Engineer: The target is a serine-threonine/tyrosine-protein kinase catalytic domain-containing protein from Ficus carica, possibly just one domain of it: MKIYGVVVDIAEYGMGSKVSTEGDVFSFGILLLEIFTGKKPTDDDLDGLSLHQFVKMALPKKMTEIVDQHVLIEGEDEASRSGTTVRTRSDKVHECLISILTMGLKCSSELPRERMKINDALKDLHKVKNCFSNMQGATA

The starting minibinder is: MSEEEEEEREREFEKLSEDFGEEVEKVAEVNEELAEVLEAIFDFLMFFLFGSGASVPKMRRIFDKMIRFLKSAAKAQ

Predicted structure:
């Protein structure tokens, strides 16, 4: 409430409903999709597709087409320009982004029985964070 | 971008990071694993957004969404 100093956010946030564990997982999945695509579930979706469907149809091959430009580091991720035998930083970033978006899909599955549990999502996210840290190579 | 504008952008990023950290602490009091996940997402996202030159309004919008989710998660516990 006081964090924003804005009463409107509190009213919007406190729509009077308590979020269950299953609702938390679903909302978390949708949040991941919103963050990494930059799209709202009802905003710039592709002509009536849900955000879930929009992402599901694009992964994994078209991931770069749906990821928010500000999230995707593309500059010279053509490091493949040399065709090196070692995985490039760009390939690692793409792998991590696909993993996060896939987790978001699993958490936001339309079928409740197919939804990933929050603890399983935590394990996958830790793997993604470790993957990204190794990619930066700063620890060497 | 001018030097003053870049310094202000960095200052806004630091403020957003501090605000996020405070909300994460509240979540950690009731669900430490969820707090760790959200912190990891924040770090990951901030690496991309700040490094790619994302505008302050864009970063603020994303932070607001994450803070809203943190508040919901904290109440659900």
């Amino acid at each position: 409430m006081k964090i924003y100093g804005v009463v409107v956010d509190i009213a919007e946030y406190g729509m009077g409903s308590k979020v269950s564990t299953e609702g938390d997982v679903f909302s978390f999945g949708i949040l991941l999709l919103e963050i990494f695509t930059g799209k709202k579930p009802t905003d710039d979706d592709l002509d009536g597709l849900s955000l879930h469907q929009f992402v599901k149809m694009a992964l994994p091959k078209k991931m770069t087409e749906i990821v928010d430009q500000h999230v995707l580091i593309e500059g010279e991720d053509e490091a493949s320009r040399s065709g090196t035998t070692v995985r490039t930083r760009s390939d690692k970033v793409h792998e991590c982004l696909i993993s996060i978006l896939t987790m978001g899909l699993k958490c936001s599955s339309e079928l409740p029985r197919e939804r990933m549990k929050i603890n399983d999502a935590l394990k996958d996210l830790h793997k993604v964070k470790n993957c990204f840290s190794n990619m930066q190579g700063a620890t060497a | 971008m001018s030097e003053e504008e870049e310094e202000e952008r960095e200052r806004e990023f630091e403020k957003l990071s501090e605000d996020f950290g405070e909300e994460v602490e509240k979540v950690a009091e009731v669900n430490e694993e969820l707090a760790e996940v959200l912190e990891a997402i924040f770090d990951f996202l901030m690496f991309f957004l700040f490094g790619s030159g994302a505008s302050v309004p864009k970063m603020r919008r994303i932070f607001d969404k994450m803070i809203r989710f943190l508040k919901s998660a904290a109440k659900a516990q």

Analyst: All structures and binding outcomes here are computed, not measured.

Engineer: What is the expected affinity change for the E23F/E36Y mutant?

Analyst: A decrease. Binder E23 has no stable target contact and binder E36 only grazes target H126, yet with aromatics in their place the model cannot dock the binder reliably. The contacts don't explain why. The starting design remains the template, our best so far.

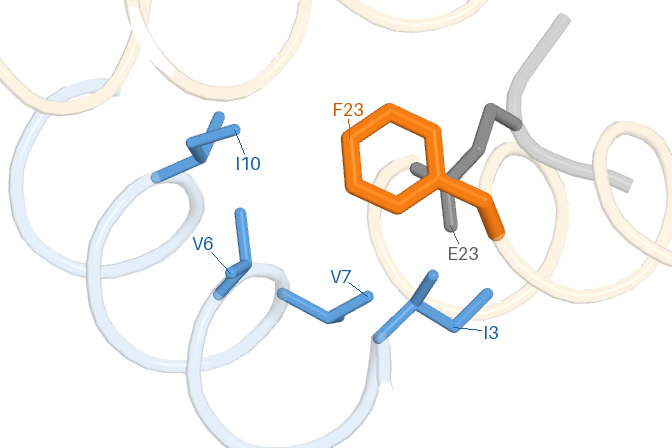
E23F with target I3, V6, V7 and I10; close-ups show the old side chain in gray, the new in orange and target residues in blue. Only one of the repeated predictions is pictured each time, with dashes for its possible hydrogen bonds; a bond that most other predictions lack is treated as absent in the text.

Engineer: What's F47L/I67E/K71I likely to do to binding?

Analyst: Likely diminish it, and no dependable pose emerges. Binder F47 rests against target F132, while binder I67 and K71 have no lasting contact. Any of the three changes could be responsible.

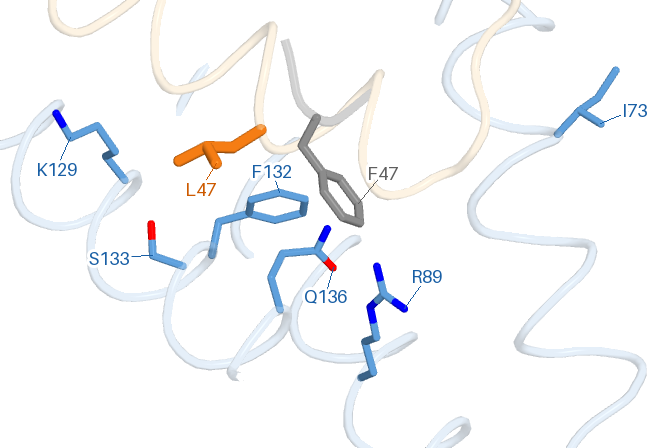
F47L with target K129, F132 and S133.

Engineer: Suppose only E23M were present. Would this be a poorer binder?

Analyst: Yes, a poorer one is predicted, with its placement uncertain. Binder position 23 has now fared badly with two hydrophobic replacements. Its glutamate may help keep the first helix's surface polar, but no target contact accounts for the loss.

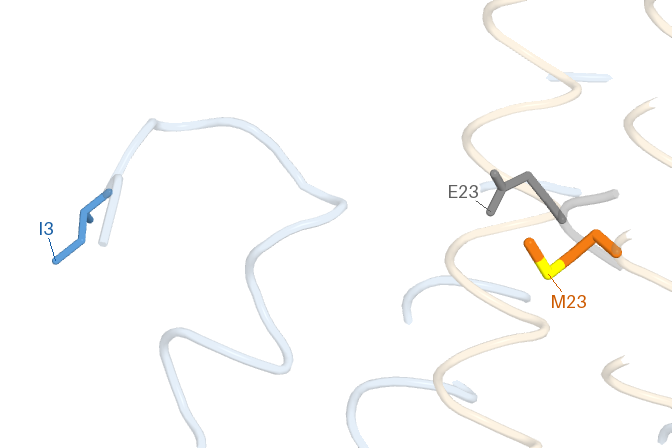
E23M with target I3.

Engineer: Does E36H/F48E/A73E cost us anything in binding?

Analyst: Yes, predicted binding drops, and the pose is unresolved. Binder E36 and A73 have little or no contact, but F48 sits among target V71, I73, V93 and F132. A charge in that greasy patch is the likeliest cause, though it isn't tested alone.

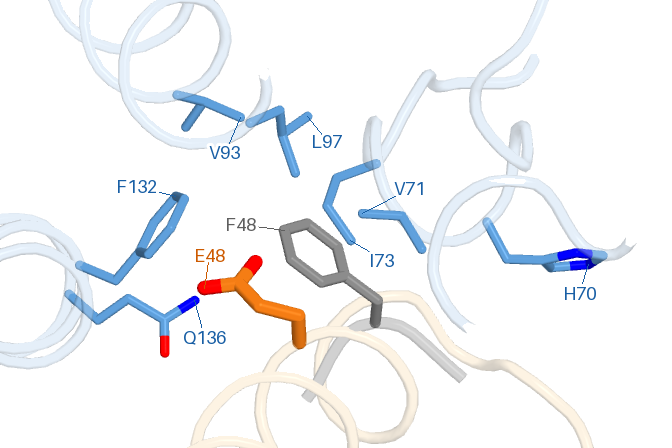
F48E with target V71, I73, V93 and F132.

Engineer: Assuming I41L were built, would it beat the template?

Analyst: Most likely, yes, by a wide margin. On the binder's second helix, leucine keeps isoleucine's contacts with target F28, L32 and L125 and gives up target F36. The pose shifts: binder V37 trades target L125 for I118 and A121, binder F44 reaches target K129, and binder K58 loses its salt bridge to target D68. Leucine branches farther from the backbone, which may let the helix seat better. This becomes the template.

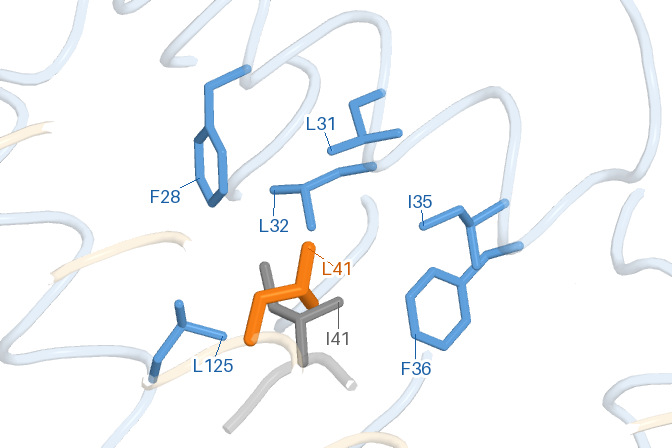
I41L with target F28, L32, F36 and L125.

Engineer: True or false: L41I/L45W/R61E weakens binding.

Analyst: True, the prediction is much weaker, with no trustworthy pose. Restoring isoleucine undoes the previous gain. Tryptophan may also crowd the spot where binder L45 meets target I35 and F36, and binder R61, which lies against target H70, has its charge reversed.

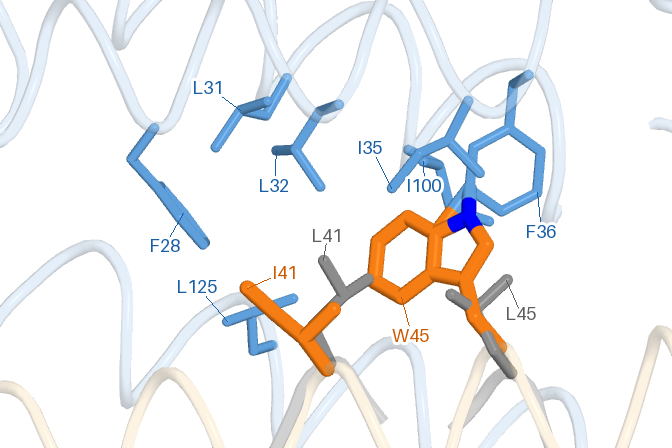
L41I/L45W with target F28, L32, I35, F36 and L125.

Engineer: How is affinity expected to change with V37I/F48D/F69Y?

Analyst: It falls sharply. Binder I37 keeps valine's partners, target F28, I118, A121 and L122. Binder D48 leaves target V93 and F132, instead touching I73 and hydrogen-bonding to Q136. Binder Y69 holds target S27 and L31 but loses F28, and the pose moves. The new hydrogen bond probably cannot repay the lost hydrophobic packing.

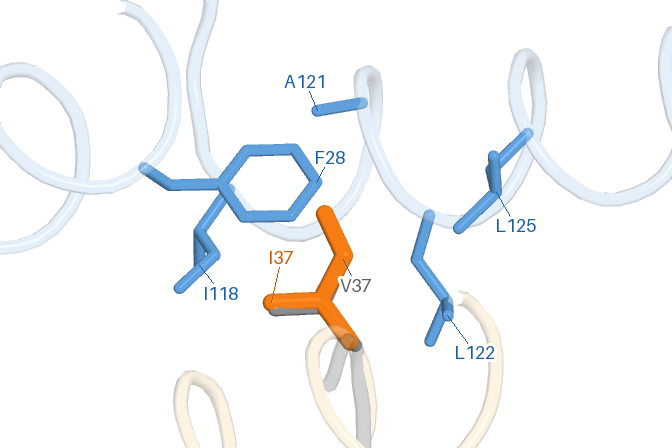
V37I with target F28, I118, A121 and L122.

Engineer: What's the likely effect of L34M/F47E/K58V?

Analyst: It likely enhances binding. Binder M34 settles onto target D24, F28 and I118, which leucine only brushes. Binder E47 forms a salt bridge with target K129 while still touching F132 and S133, and binder V58 stays on target H70. As the pose adjusts, binder F48 reaches target L97 and binder R61 pairs with target D68. Methionine's reach and the charge pairing could both help. All three changes enter the template.

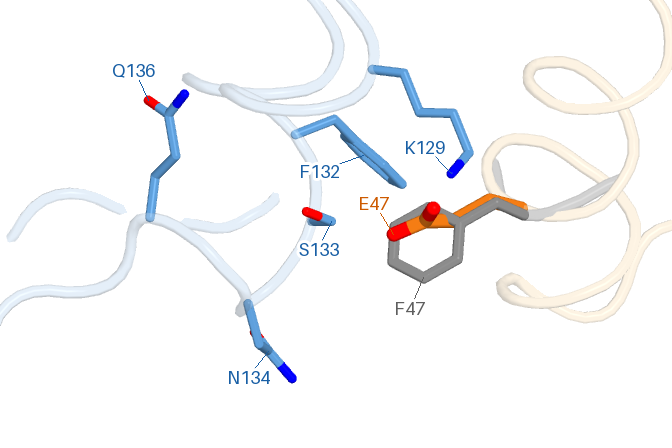
F47E with target K129, F132 and S133.

Engineer: Suppose we had L38F/L45H. Would binding be poorer?

Analyst: Yes, far poorer in the model. Binder F38 adds target L31 to its contact with F28, but binder H45 keeps only target F36, losing I35. The pose shifts, taking binder E47 off target F132 and S133. The rigid ring at 38 may be too bulky, or histidine too polar for its hydrophobic neighbours.

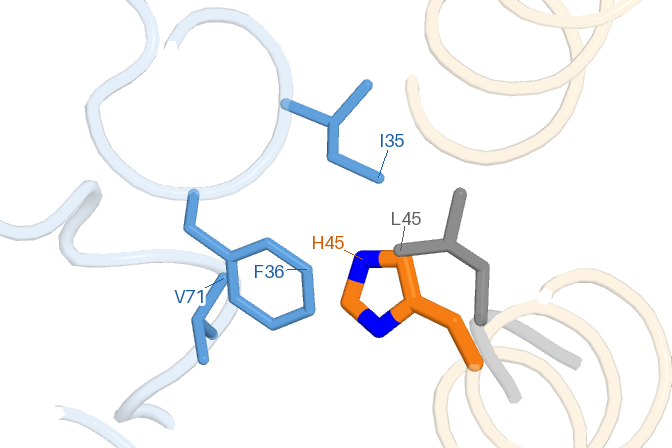
L45H with target I35, F36 and V71.

Engineer: Does V37R/A40H/K65L cost us any binding?

Analyst: Yes, the computed loss is large, and no convincing pose is found. Binder V37 nestles among target F28, I118, A121 and L122, and binder A40 lies against target L125. Larger polar side chains probably fit poorly there. Binder K65, touching target I35, changes too, so the blame can't be divided.

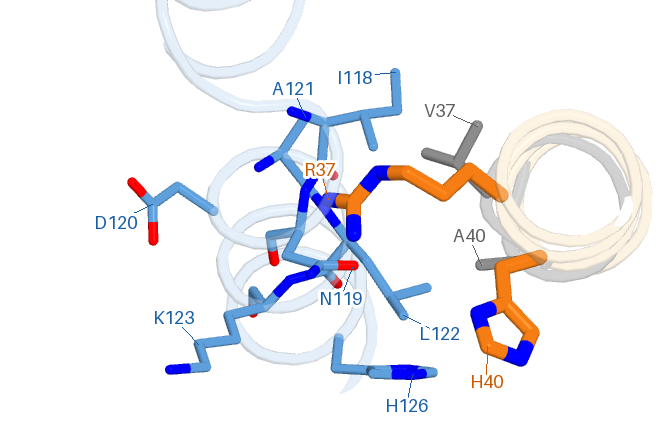
V37R/A40H laid onto the template's pose, with target I118, A121, L122 and H126.

Engineer: If L38M/A73V were built, would it outdo the template?

Analyst: Most likely, yes. Binder M38 spans target F28 and L31, where leucine reaches only F28. Binder V73 meets target D24, whereas alanine has no stable partner. Binder K65 also swaps target I35 for a salt bridge to target E34. Phenylalanine at 38 reaches L31 too, so that contact alone guarantees nothing; methionine's flexibility may matter. Both changes are kept.

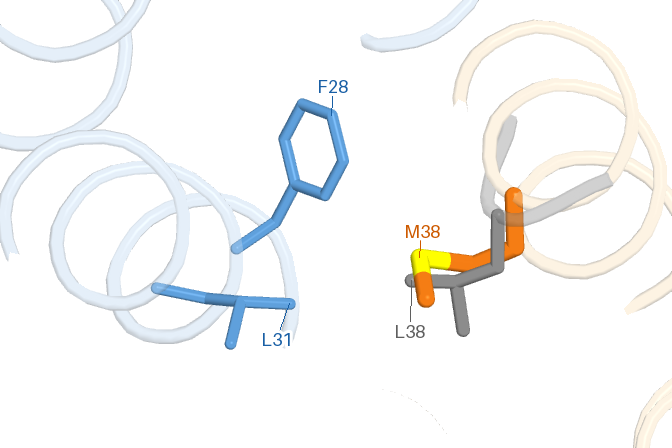
L38M with target F28 and L31.

Engineer: True or false: A54R/Q77H makes this a weaker binder.

Analyst: True, according to the prediction. In the binder's loop, position 54 goes from skimming target I73 to skimming E74. The terminal H77 gains contact with target S20 and a hydrogen bond to D24. However, binder V37, L49 and S52 lose target A121, V71 and I73 respectively, which may outweigh gains at the edge.

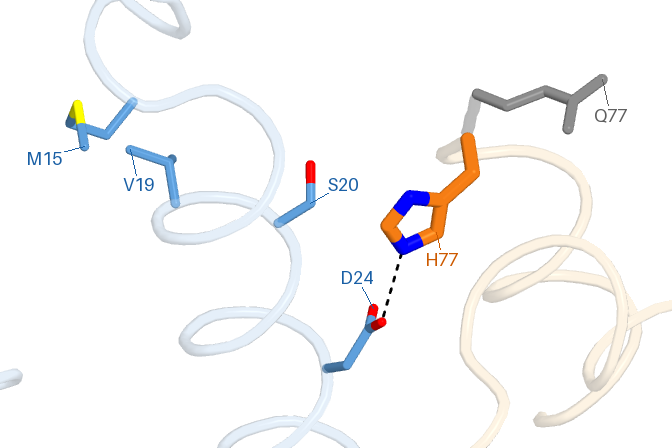
Q77H with target S20 and D24.

Engineer: What affinity change should we expect from L41M/L49M?

Analyst: A decrease. Binder M41 keeps target L32 and picks up F28 and L31, but lets go of L125. Binder M49 loses leucine's hold on target V71. The branched leucines may simply fit these spots better.

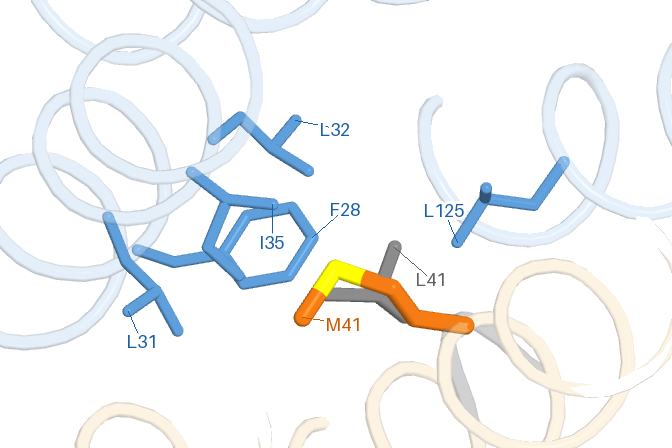
L41M with target F28, L31, L32 and L125.

Engineer: What's L41M/F69M/Q77N likely to do?

Analyst: Likely reduce binding. Here binder M41 retains target L32 and L125 and adds F36. Binder M69 keeps target S27, F28 and L31, and position 77 stays unengaged. Binder M66 slips off target I35, but otherwise the contacts offer little explanation.

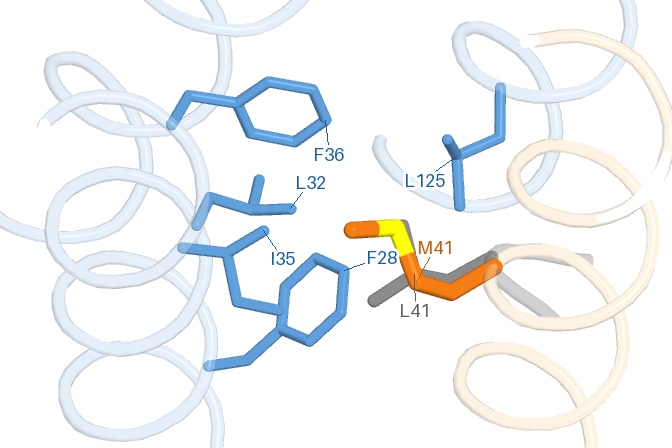
L41M with target L32, F36 and L125.

Engineer: Suppose L41M/E47N/F69N were present. Would it bind more poorly?

Analyst: Yes, much more poorly, as modelled. Binder M41 trades target L125 for F28 and L31. Binder N47 loses glutamate's contact with target F132 and its hydrogen bond to S133. Binder N69 keeps only target L31, losing S27 and F28, and the pose shifts. Asparagine is probably too short and polar to replace the ring at 69, though all three changes may contribute.

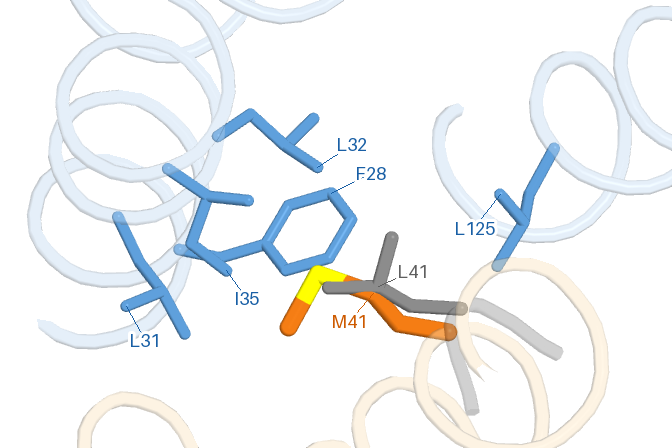
L41M with target F28, L31, L32 and L125.

Engineer: Is there a binding cost to F44K/L45I?

Analyst: Yes, a loss is predicted. Binder F44 touches target F36, I100, V128 and K129. Lysine abandons the first two and lies along target L125, V128, K129 and F132, plausibly leaving a hydrophobic recess unfilled and putting like charges close together. Binder I45 adds target I35 to F36, but the pair still falls short.

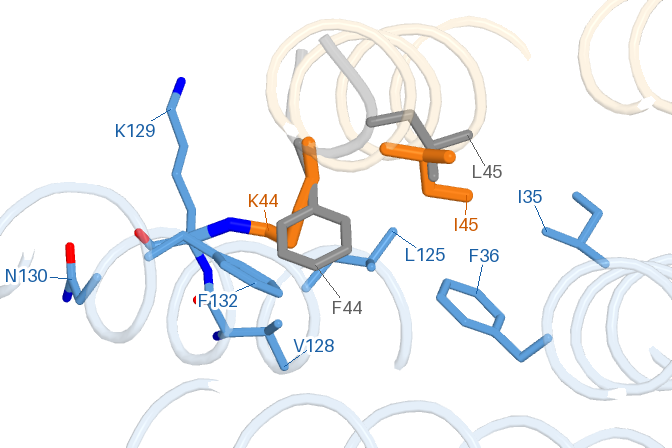
F44K/L45I with target I35, F36, V128, K129 and F132.

Engineer: Assuming F48I/K65N were built, would it beat the template?

Analyst: Probably not; it would fall short. Binder F48 reaches target F36, V93, C96, L97 and F132. In a shifted pose, isoleucine keeps only F132 of these and turns to target V71 and I73. Binder N65 loses the salt bridge to target E34. Hydrophobicity alone may not suffice at 48, although the lost charge pair clouds that reading.

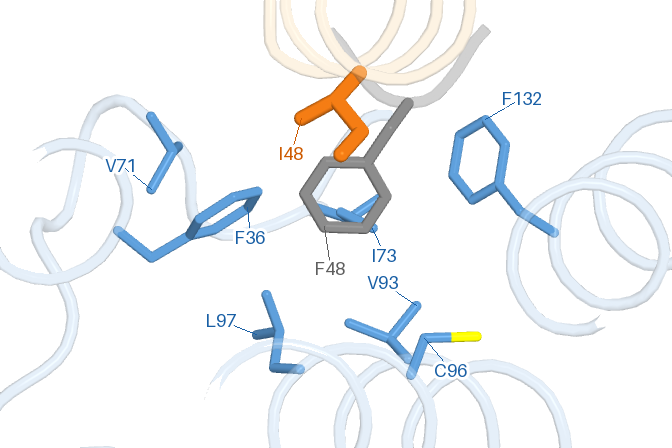
F48I with target F36, V71, I73, V93, C96, L97 and F132.

Engineer: True or false: E39K weakens binding.

Analyst: False; predicted binding barely shifts. Neither side chain at binder position 39 holds a target contact, which may be why the charge reversal is tolerated. The template stays.

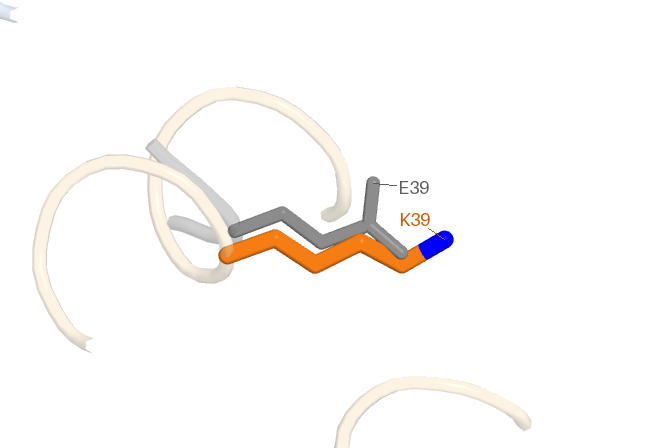
E39K, with no target residue close enough to be drawn.

Engineer: Which design comes out best overall?

Analyst: The one carrying L34M/L38M/I41L/F47E/K58V/A73V. It has a confidently modelled interface and is predicted to bind far better than the start: MSEEEEEEREREFEKLSEDFGEEVEKVAEVNEEMAEVMEALFDFLMEFLFGSGASVPVMRRIFDKMIRFLKSVAKAQ

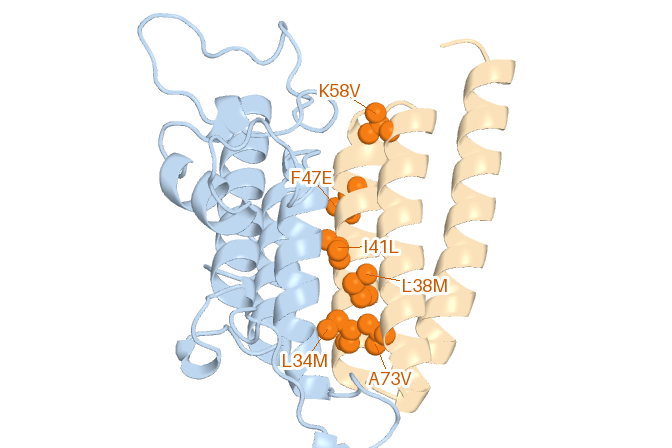
The final complex, with the target pale blue, the binder pale orange and side chains that differ from the start as orange spheres.

Engineer: So what does this target want from a binder?

Analyst: The predictions favor a well-fitted hydrophobic face on the binder's second helix. The clearest preference is leucine at 41, against target L32 and L125. The other preferences come from combined changes and are less certain. They point to small side chains at binder 37 and 40, methionines at 34 and 38 around target F28, and leucines at 45 and 49 against target F36 and V71. Phenylalanines are favored at binder 44 and 48, in the patch formed by target F36, V93, L97 and I100, and at 69, over target F28 and L31.

Charge seems best placed at the rim, with binder E47 near target K129 and S133 and binder K65 paired with target E34. The best design also has binder valines at 58 and 73, touching target H70 and D24. The predictions discourage charged or polar replacements at binder 37, 44, 48 and 69, large or polar rings at 45, isoleucine or methionine at 41, and hydrophobic replacements for binder E23.